This site on a plasmid maintenance system killer protein asks a binder to cover greasy side chains while accommodating the charges around them. It is largely helical, with methionine, alanine, valine and proline lying among aspartates and arginines. The binder is a nanobody, numbered sequentially along its chain rather than by an antibody scheme.

Target sequence: MRFKDRDIEAFWLDSSRFIPRRVPPELRRSLFRKLQMLDAAEASGSLNDLRVPPSNRLERLSGDRAGCYSIRVNRQWRLCFLWTKHGIEGVELVDYH

Starting nanobody: QVQLQESGGGLVQPGGSLRLSCIASGRTDRISAMGWFRQVPGKERTFVSGIFFIFGLTYYVNSVKGRFTISRDRAKNTVYLQMNSLKPEDTAVYYCAATMRGSNSVYWGQGTQVTVSS

Backbone model:
């Protein structure tokens, strides 16, 4: 899985050492769980796995992010990504306040 | 392409336990995730628990955490929901769901009734 955001990539690779400061502490565990779901969906080759659980609110984006998908971390934060033949790319944490 | 059959529902008293089973048949080799949903008459179907096969990641709605356990028997193409400390609000029809590699569809079973009452 390839990242757009360096701080999220560092967090994914070593969550005990690299903590993204823009993410409130209460959301860090949830963020990591959502990254695990992306990793599992990539490994299985099934985007639709992300509909289980439905709280992910998996959706295909339009406009400036056409071709991207998103899942929700909470009401404010989403993970956006591309689903390609090479796997998940451009993983980005976006503030949807 | 895949058929799902739930079993193990029934009538149980509050505090009791049940184990639901979902047996998959057909193109089971492409199943990548399975889950349990429940529906009360007049309301929409809601998520209970799910499992991603590749890493064995499990997920639960908050109201069942610590009481329900999802598990998988790979050899039998079966997913279980162990339901402990059952409450009247757990009363619903429970549906098994599956997703498959290469499909945009979610596959559903017919449902099994769980009733928790004194």
């Amino acid at each position: 899985m390839r990242f757009k955001d360096r701080d999220i990539e560092a967090f994914w690779l070593d969550s005990s050492r690299f903590i993204p400061r823009r993410v409130p502490p209460e959301l860090r565990r949830s963020l990591f769980r959502k990254l695990q779901m992306l990793d599992a969906a990539e490994a299985s080759g099934s985007l639709n796995d992300l509909r289980v659980p439905p709280s992910n609110r998996l959706e295909r984006l339009s406009g400036d992010r056409a071709g991207c998908y998103s899942i929700r971390v909470n009401r404010q934060w989403r993970l956006c990504f591309l689903w390609t033949k090479h796997g998940i790319e451009g993983v980005e944490l976006v503030d949807y306040h | 392409q895949v058929q799902l059959q739930e079993s193990g529902g029934g009538l149980v008293q509050p505090g009791g336990s049940l184990r639901l089973s979902c047996i998959a048949s057909g193109r089971t080799d492409r199943i990548s995730a399975m889950g349990w949903f429940r529906q009360v008459p007049g309301k929409e179907r809601t998520f209970v628990s799910g499992i991603f096969f590749i890493f064995g990641l499990t997920y639960y709605v908050n109201s069942v955490k610590g009481r329900f356990t999802i598990s998988r028997d790979r050899a039998k193409n079966t997913v279980y929901l162990q339901m402990n400390s059952l409450k009247p609000e757990d009363t619903a029809v429970y549906y098994c769901a599956a997703t498959m590699r290469g499909s945009n569809s979610v596959y559903w079973g017919q449902g099994t009734q769980v009733t928790v009452s004194s």

Every structure here is computed, and every outcome comes from comparing modelled interfaces rather than from measurement. Each mutant is made by editing the running best, which at first is the starting nanobody.

Q: The binder's Leu57, in CDR2, rests against target Gln36. Is the Leu57Phe mutant predicted to bind more tightly than the running best?

A: No, far less tightly. The model finds no reliable placement for it, possibly because a rigid ring cannot fit where the leucine does. Leucine stays.

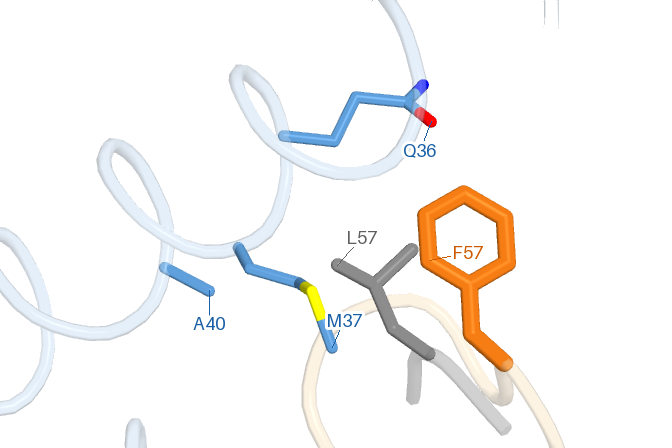
Leu57Phe near target Gln36, Met37 and Ala40, with the old side chain gray, the new one orange and target residues blue. These views use one predicted model apiece and draw its polar contacts as dashes; some don't hold up in repeat predictions, and the text doesn't count them.

Q: Val106, in the binder's CDR3, makes no steady contact with the target. What happens to predicted binding in the Val106Ile mutant?

A: It likely goes up, and this mutant becomes the running best. Ile106 lies against target Arg51, while the backbone hydrogen bond from binder Asn104 moves from target Asn48 to Arg51. The extra carbon probably lets the side chain reach the arginine's hydrocarbon stem.

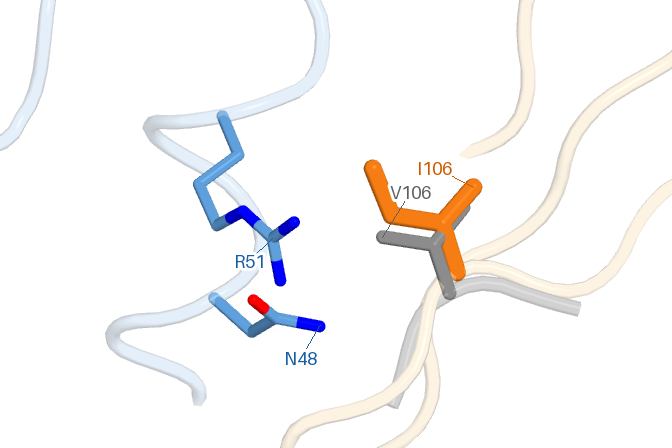
Val106Ile with target Asn48 and Arg51.

Q: The backbone of binder Ser105, in CDR3, hydrogen-bonds to target Asn48. Which better describes the modelled Ser105Arg mutant: a stronger binder than the running best, or a weaker one?

A: Neither; it is predicted to bind about equally, so serine stays. Arg105 makes the same backbone bond, which suggests that the side chain matters little here.

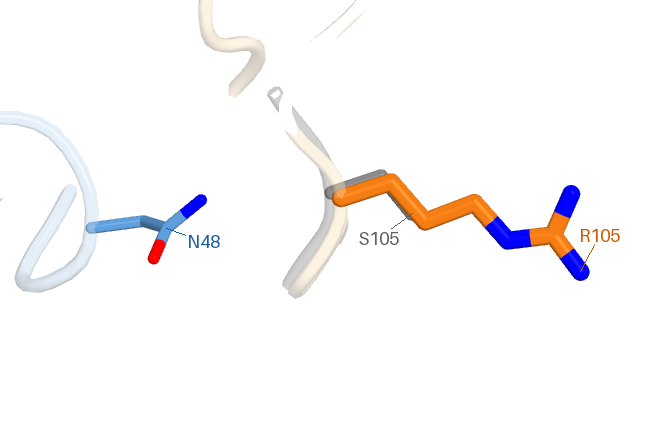
Ser105Arg beside target Asn48.

Q: In CDR1, binder Ser32 hydrogen-bonds to target Ser46 and Asp49. For someone deciding whether to order Ser32Leu, is it expected to bind better or worse than the running best?

A: Far worse; predicted binding drops and the edit is discarded. No dependable complex emerges. Leucine has no hydroxyl to offer either partner, and it probably crowds a small polar space.

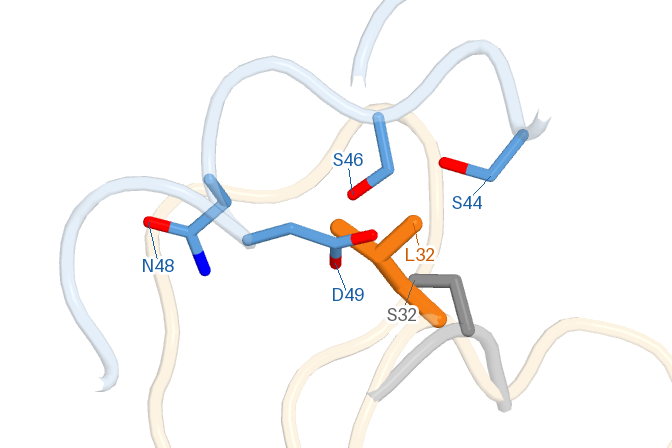
Ser32Leu, laid onto the earlier design's pose, with target Ser44, Ser46, Asn48 and Asp49.

Q: Tyr59, in the binder's CDR2, leans on target Met37 in the running best. What does Tyr59Arg do to predicted binding?

A: It weakens it greatly in the model, and tyrosine stays. The mutant has no convincing docked position. A positive charge may be unwelcome beside the methionine and close to target Arg33.

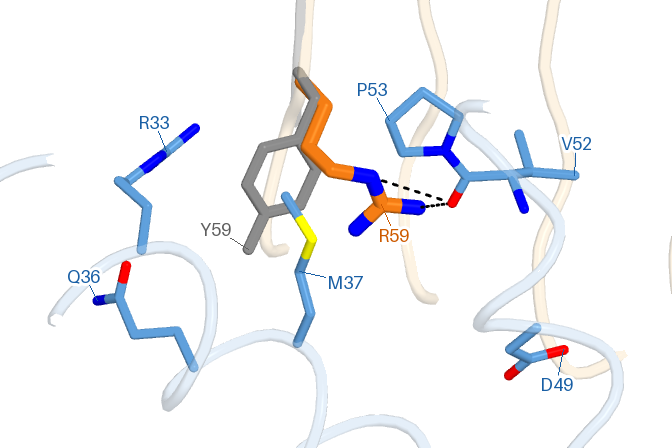
Tyr59Arg among target Arg33, Gln36, Met37, Asp49, Val52 and Pro53.

Q: With binder Tyr59 still against target Met37, would Tyr59Gln be expected to hold the target more firmly than the running best does?

A: No, about as firmly by prediction, so it is not adopted. Gln59 touches target Arg33 and Met37, while binder Phe52 loses a contact with target Pro53. A neutral side chain can apparently stand in here even without a ring.

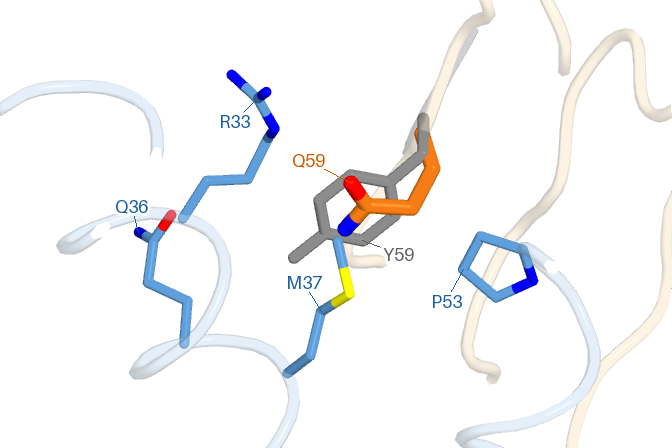
Tyr59Gln with target Arg33, Gln36, Met37 and Pro53.

Q: Binder Ile54, in CDR2, covers target Ala40, Ala43 and Ser44, and the backbone of binder Asn104, in CDR3, bonds to target Arg51. Is the mutant combining Ile54Val and Asn104Asp predicted to bind more tightly than the running best?

A: Yes, more tightly, and both edits carry forward. Val54 touches the two alanines but not Ser44, Asp104 keeps the backbone bond, and binder Phe52 loses its contact with target Pro53. Valine may suit the shallow alanine surface, and aspartate may complement the arginine's charge, but neither edit can be credited alone.

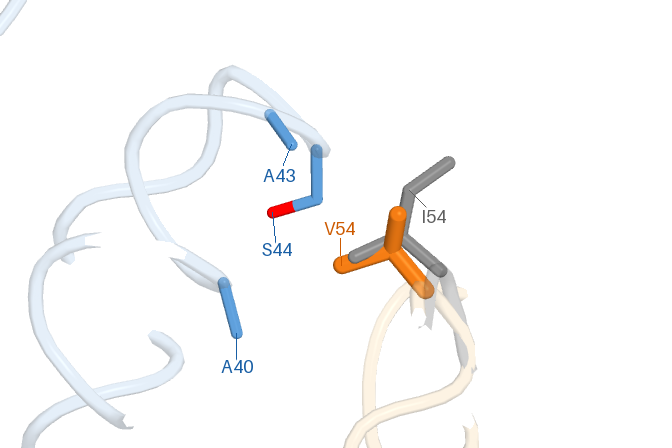
Ile54Val against target Ala40, Ala43 and Ser44.

Q: Ala33, in the binder's CDR1, sits against target Asp49. What happens to predicted binding in the Ala33Asn mutant?

A: It likely goes down a long way, so alanine stays. Asn33 still touches Asp49 and bonds to its backbone, and binder Phe37 and Tyr59 gain contacts with target Val52. However, binder Val54 leaves target Ala43, and binder Phe55 leaves target Asp39. The larger residue may shift CDR2 away from the helix, at a cost the new bonds do not repay.

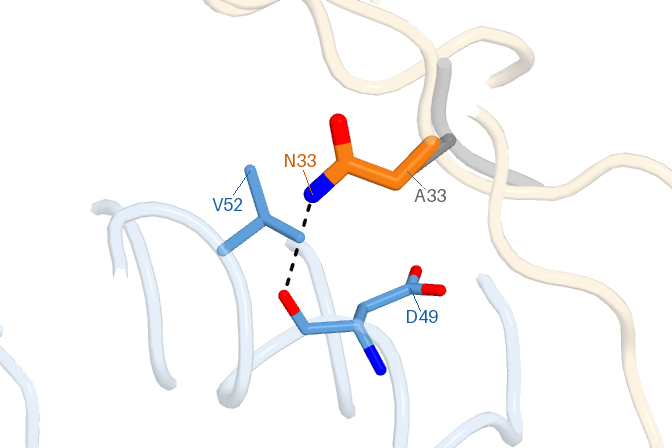
Ala33Asn with target Asp49 and Val52.

Q: Binder Tyr59 now touches target Met37 and Pro53. Does the model make Tyr59His a stronger binder than the running best, or a weaker one?

A: A stronger one by prediction, and it becomes the running best. His59 keeps both contacts, and the binder's framework residue Phe37 gains one with target Val52. A smaller, largely neutral ring may let the neighbouring framework settle closer.

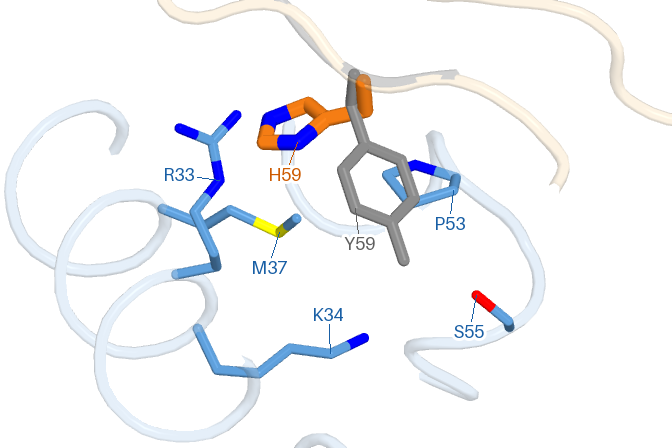
Tyr59His among target Arg33, Lys34, Met37, Pro53 and Ser55.

Q: With His59 in place, binder Ala33 still rests on target Asp49. If Ala33Asn is ordered on this background, should binding be expected to come out better or worse than the running best?

A: Neither; the prediction is about the same, and alanine stays. Asn33 touches Asp49 and bonds to the target backbone at both Asp49 and Val52. Meanwhile binder Ser32 loses its bond to target Ser46, and binder Val54 slips off target Ala40. Gains and losses seem to cancel. The same edit was very costly alongside Tyr59, so its effect appears to depend on the surrounding binder.

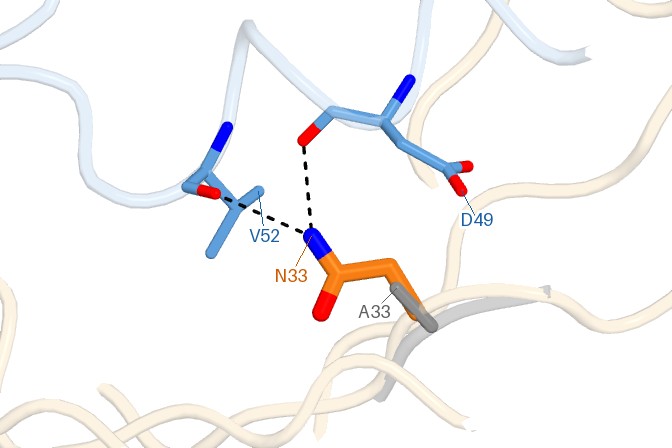
Ala33Asn beside target Asp49 and Val52.

Q: Binder Leu57 now touches both Gln36 and Met37 of the target. What does Leu57Phe do to predicted binding in this setting?

A: It again weakens it greatly in the model and is dropped. Phe57 touches the same two residues, but binder Phe37 loses target Val52 and binder Val54 loses target Ala40. The ring may prop the two surfaces apart.

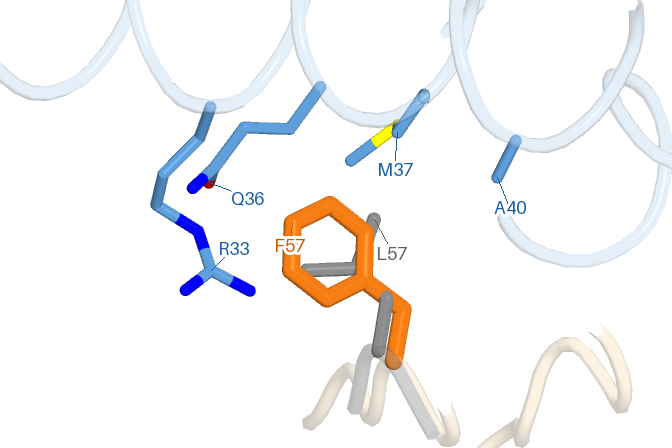
Leu57Phe with target Arg33, Gln36, Met37 and Ala40.

Q: Binder Ile106 lies along target Arg51. Might Ile106Arg leave the target bound more firmly in the model than the running best does?

A: No, far less firmly by prediction, so isoleucine stays. The model cannot settle on a bound arrangement. The edit probably replaces a useful nonpolar contact with repulsion between two arginines.

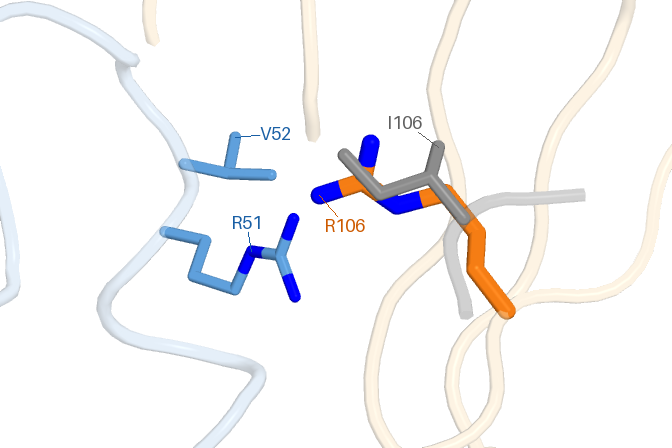
Ile106Arg near target Arg51 and Val52.

Q: Phe55, in the binder's CDR2, spreads over target Asp39, Ala40 and Ala43. Is the Phe55Asn mutant predicted to bind more tightly than the running best?

A: No, less tightly, and phenylalanine stays. Asn55 only grazes Ala40. A short polar amide seems a poor substitute for a broad ring that covers the alanines' methyl groups.

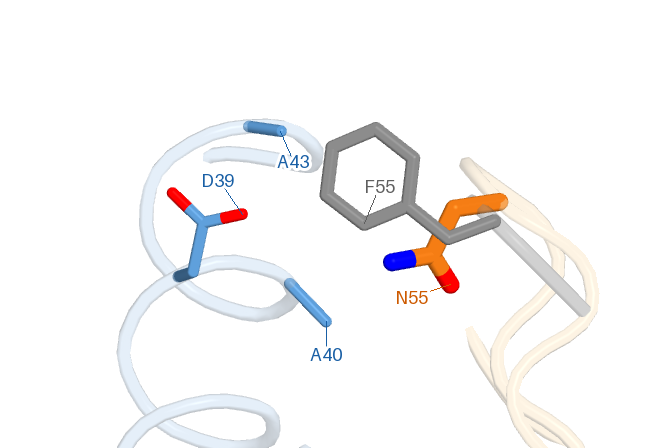
Phe55Asn with target Asp39, Ala40 and Ala43.

Q: Binder Leu57 bridges target Gln36 and Met37. What happens to predicted binding in the Leu57Gly mutant?

A: It likely falls steeply, and the edit is set aside. No trustworthy pose is found. Glycine removes the side chain that covers this part of the helix and may also loosen CDR2.

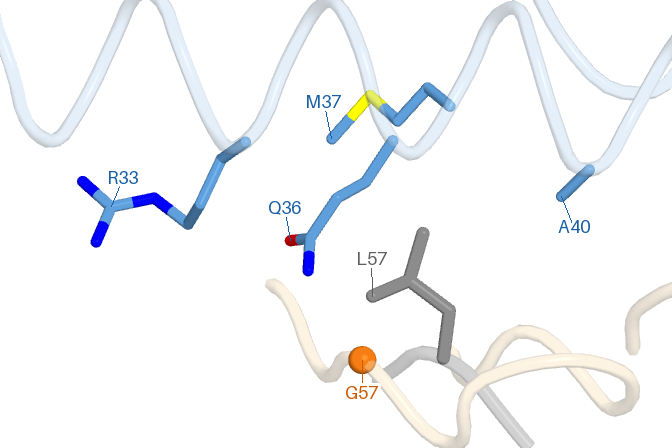
Leu57Gly near target Arg33, Gln36, Met37 and Ala40.

Q: Binder Ser32 retains its hydrogen bonds to target Ser46 and Asp49. Is Ser32Tyr predicted to be a stronger binder than the running best, or a weaker one?

A: A far weaker one, so serine stays. The model offers no credible complex. Tyrosine has a hydroxyl, but at the far end of a large ring. Together with the leucine result, this suggests that the position has room only for something small.

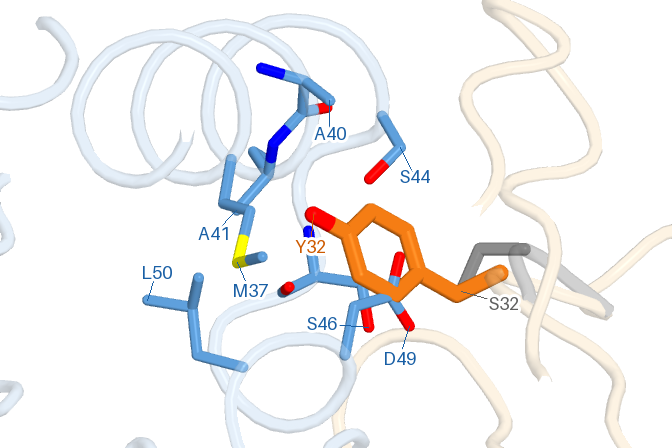
Ser32Tyr, laid onto the earlier design's pose, among target Met37, Ala40, Ala41, Ser44, Ser46, Asp49 and Leu50.

Q: In the binder's CDR2, Phe52 contacts target Met37, Ala40, Asp49 and Leu50, while Val54 contacts target Ala40, Ala43 and Ser44. Before ordering Phe52His with Val54Asn, should one expect better or worse binding than the running best?

A: Far worse; predicted binding drops and neither edit is kept. The mutant cannot be placed with confidence. Both edits bring polar groups onto a mostly nonpolar patch, a plausible cause, though their separate shares are unknown.

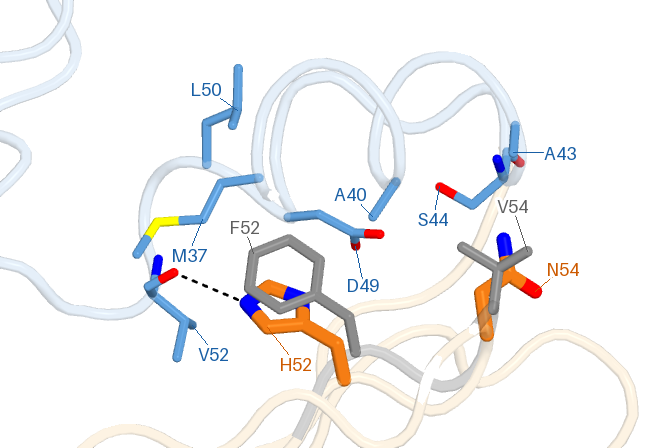
Phe52His and Val54Asn with target Met37, Ala40, Ala43, Ser44, Asp49, Leu50 and Val52.

Q: Binder Asp104 hydrogen-bonds through its backbone to target Arg51. What does Asp104Phe do to predicted binding?

A: It weakens it greatly in the model, so aspartate stays. Phe104 keeps the backbone bond, and binder His59 even gains a bond to the backbone of target Val52, so the contacts do not explain the drop. Losing a negative charge near the arginine is one possibility.

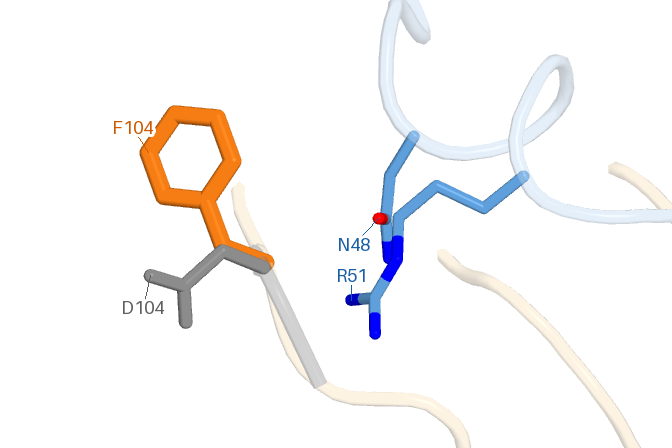
Asp104Phe with target Asn48 and Arg51.

Q: Given that binder Leu57 reaches both Gln36 and Met37 on the target, would Leu57Val be expected to hold the target more firmly than the running best does?

A: No, less firmly by prediction, and leucine stays. Val57 touches Gln36 but misses Met37, and binder Val54 loses target Ala40. Valine appears too short, though it costs less than glycine or phenylalanine does.

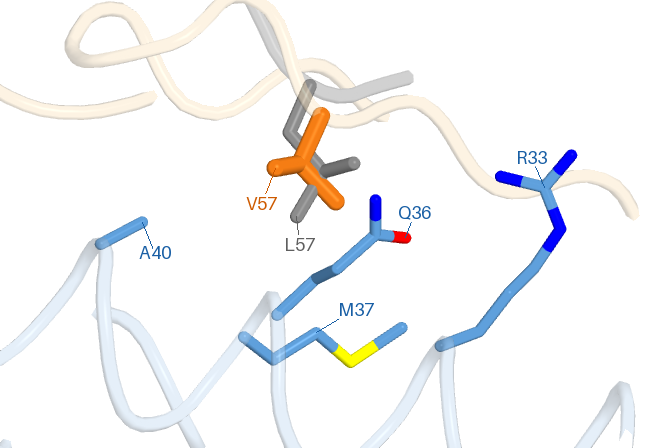
Leu57Val beside target Arg33, Gln36, Met37 and Ala40.

Q: Binder Phe55 covers target Asp39, Ala40 and Ala43, and the backbone of binder Ser103, in CDR3, bonds to target Asn48. Is the mutant with Phe55His and Ser103Leu predicted to bind more tightly than the running best?

A: No, far less tightly, and both edits are left behind. His55 touches only Ala40, while Leu103 keeps the backbone bond. Binder Val54 loses both target alanines, and binder Phe37 loses target Val52. Reduced cover of the helix would fit the Phe55Asn result, but the leucine may also contribute.

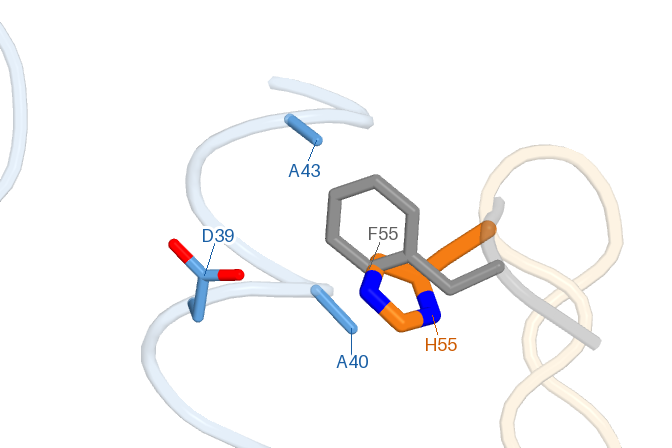
Phe55His with target Asp39, Ala40 and Ala43.

The best design overall carries Ile54Val, Tyr59His, Asn104Asp and Val106Ile. It is predicted to bind far better than the starting nanobody, although its modelled interface is only moderately confident.

Final nanobody: QVQLQESGGGLVQPGGSLRLSCIASGRTDRISAMGWFRQVPGKERTFVSGIFFVFGLTHYVNSVKGRFTISRDRAKNTVYLQMNSLKPEDTAVYYCAATMRGSDSIYWGQGTQVTVSS

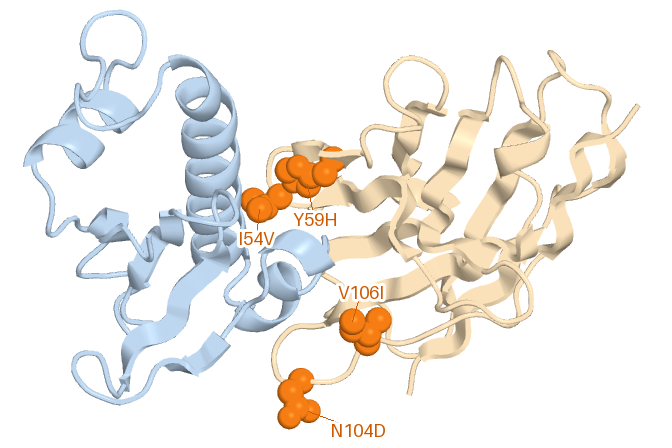
The whole final complex, with the target pale blue, the binder pale orange and the side chains that differ from the start as orange spheres.

The predictions favor a well-fitted nonpolar CDR2 over the target helix from Gln36 to Ser44. Binder Phe52 and Val54 form its centre, with the broad ring of Phe55 over the alanines and Leu57 across Gln36 and Met37, where both larger and smaller replacements do worse. Position 59 does best with histidine against target Met37 and Pro53, and tolerates tyrosine or glutamine. Next to it, binder Phe37 and Phe47, both unedited, together cover the target stretch from Val52 to Pro54.

Around target Ser46 and Asp49, the predictions favor small binder residues: serine at 32 for its hydrogen bonds and alanine at 33, with Thr99 supplying another bond to Asp49. The binder's CDR3 holds target Asn48 and Arg51 through backbone bonds from positions 103 to 105. Near Arg51, the favored side chains are a nonpolar isoleucine at 106 and an aspartate at 104, though the aspartate's gain is seen only together with Val54.

The changes to avoid, by these predictions, are bulk at binder position 32, arginine at 59 or 106 near the target's own arginines, phenylalanine at 57 or 104, and polar replacements that uncover the target's alanine patch. An added hydrogen bond is no guarantee of better predicted binding, especially when packing is lost elsewhere.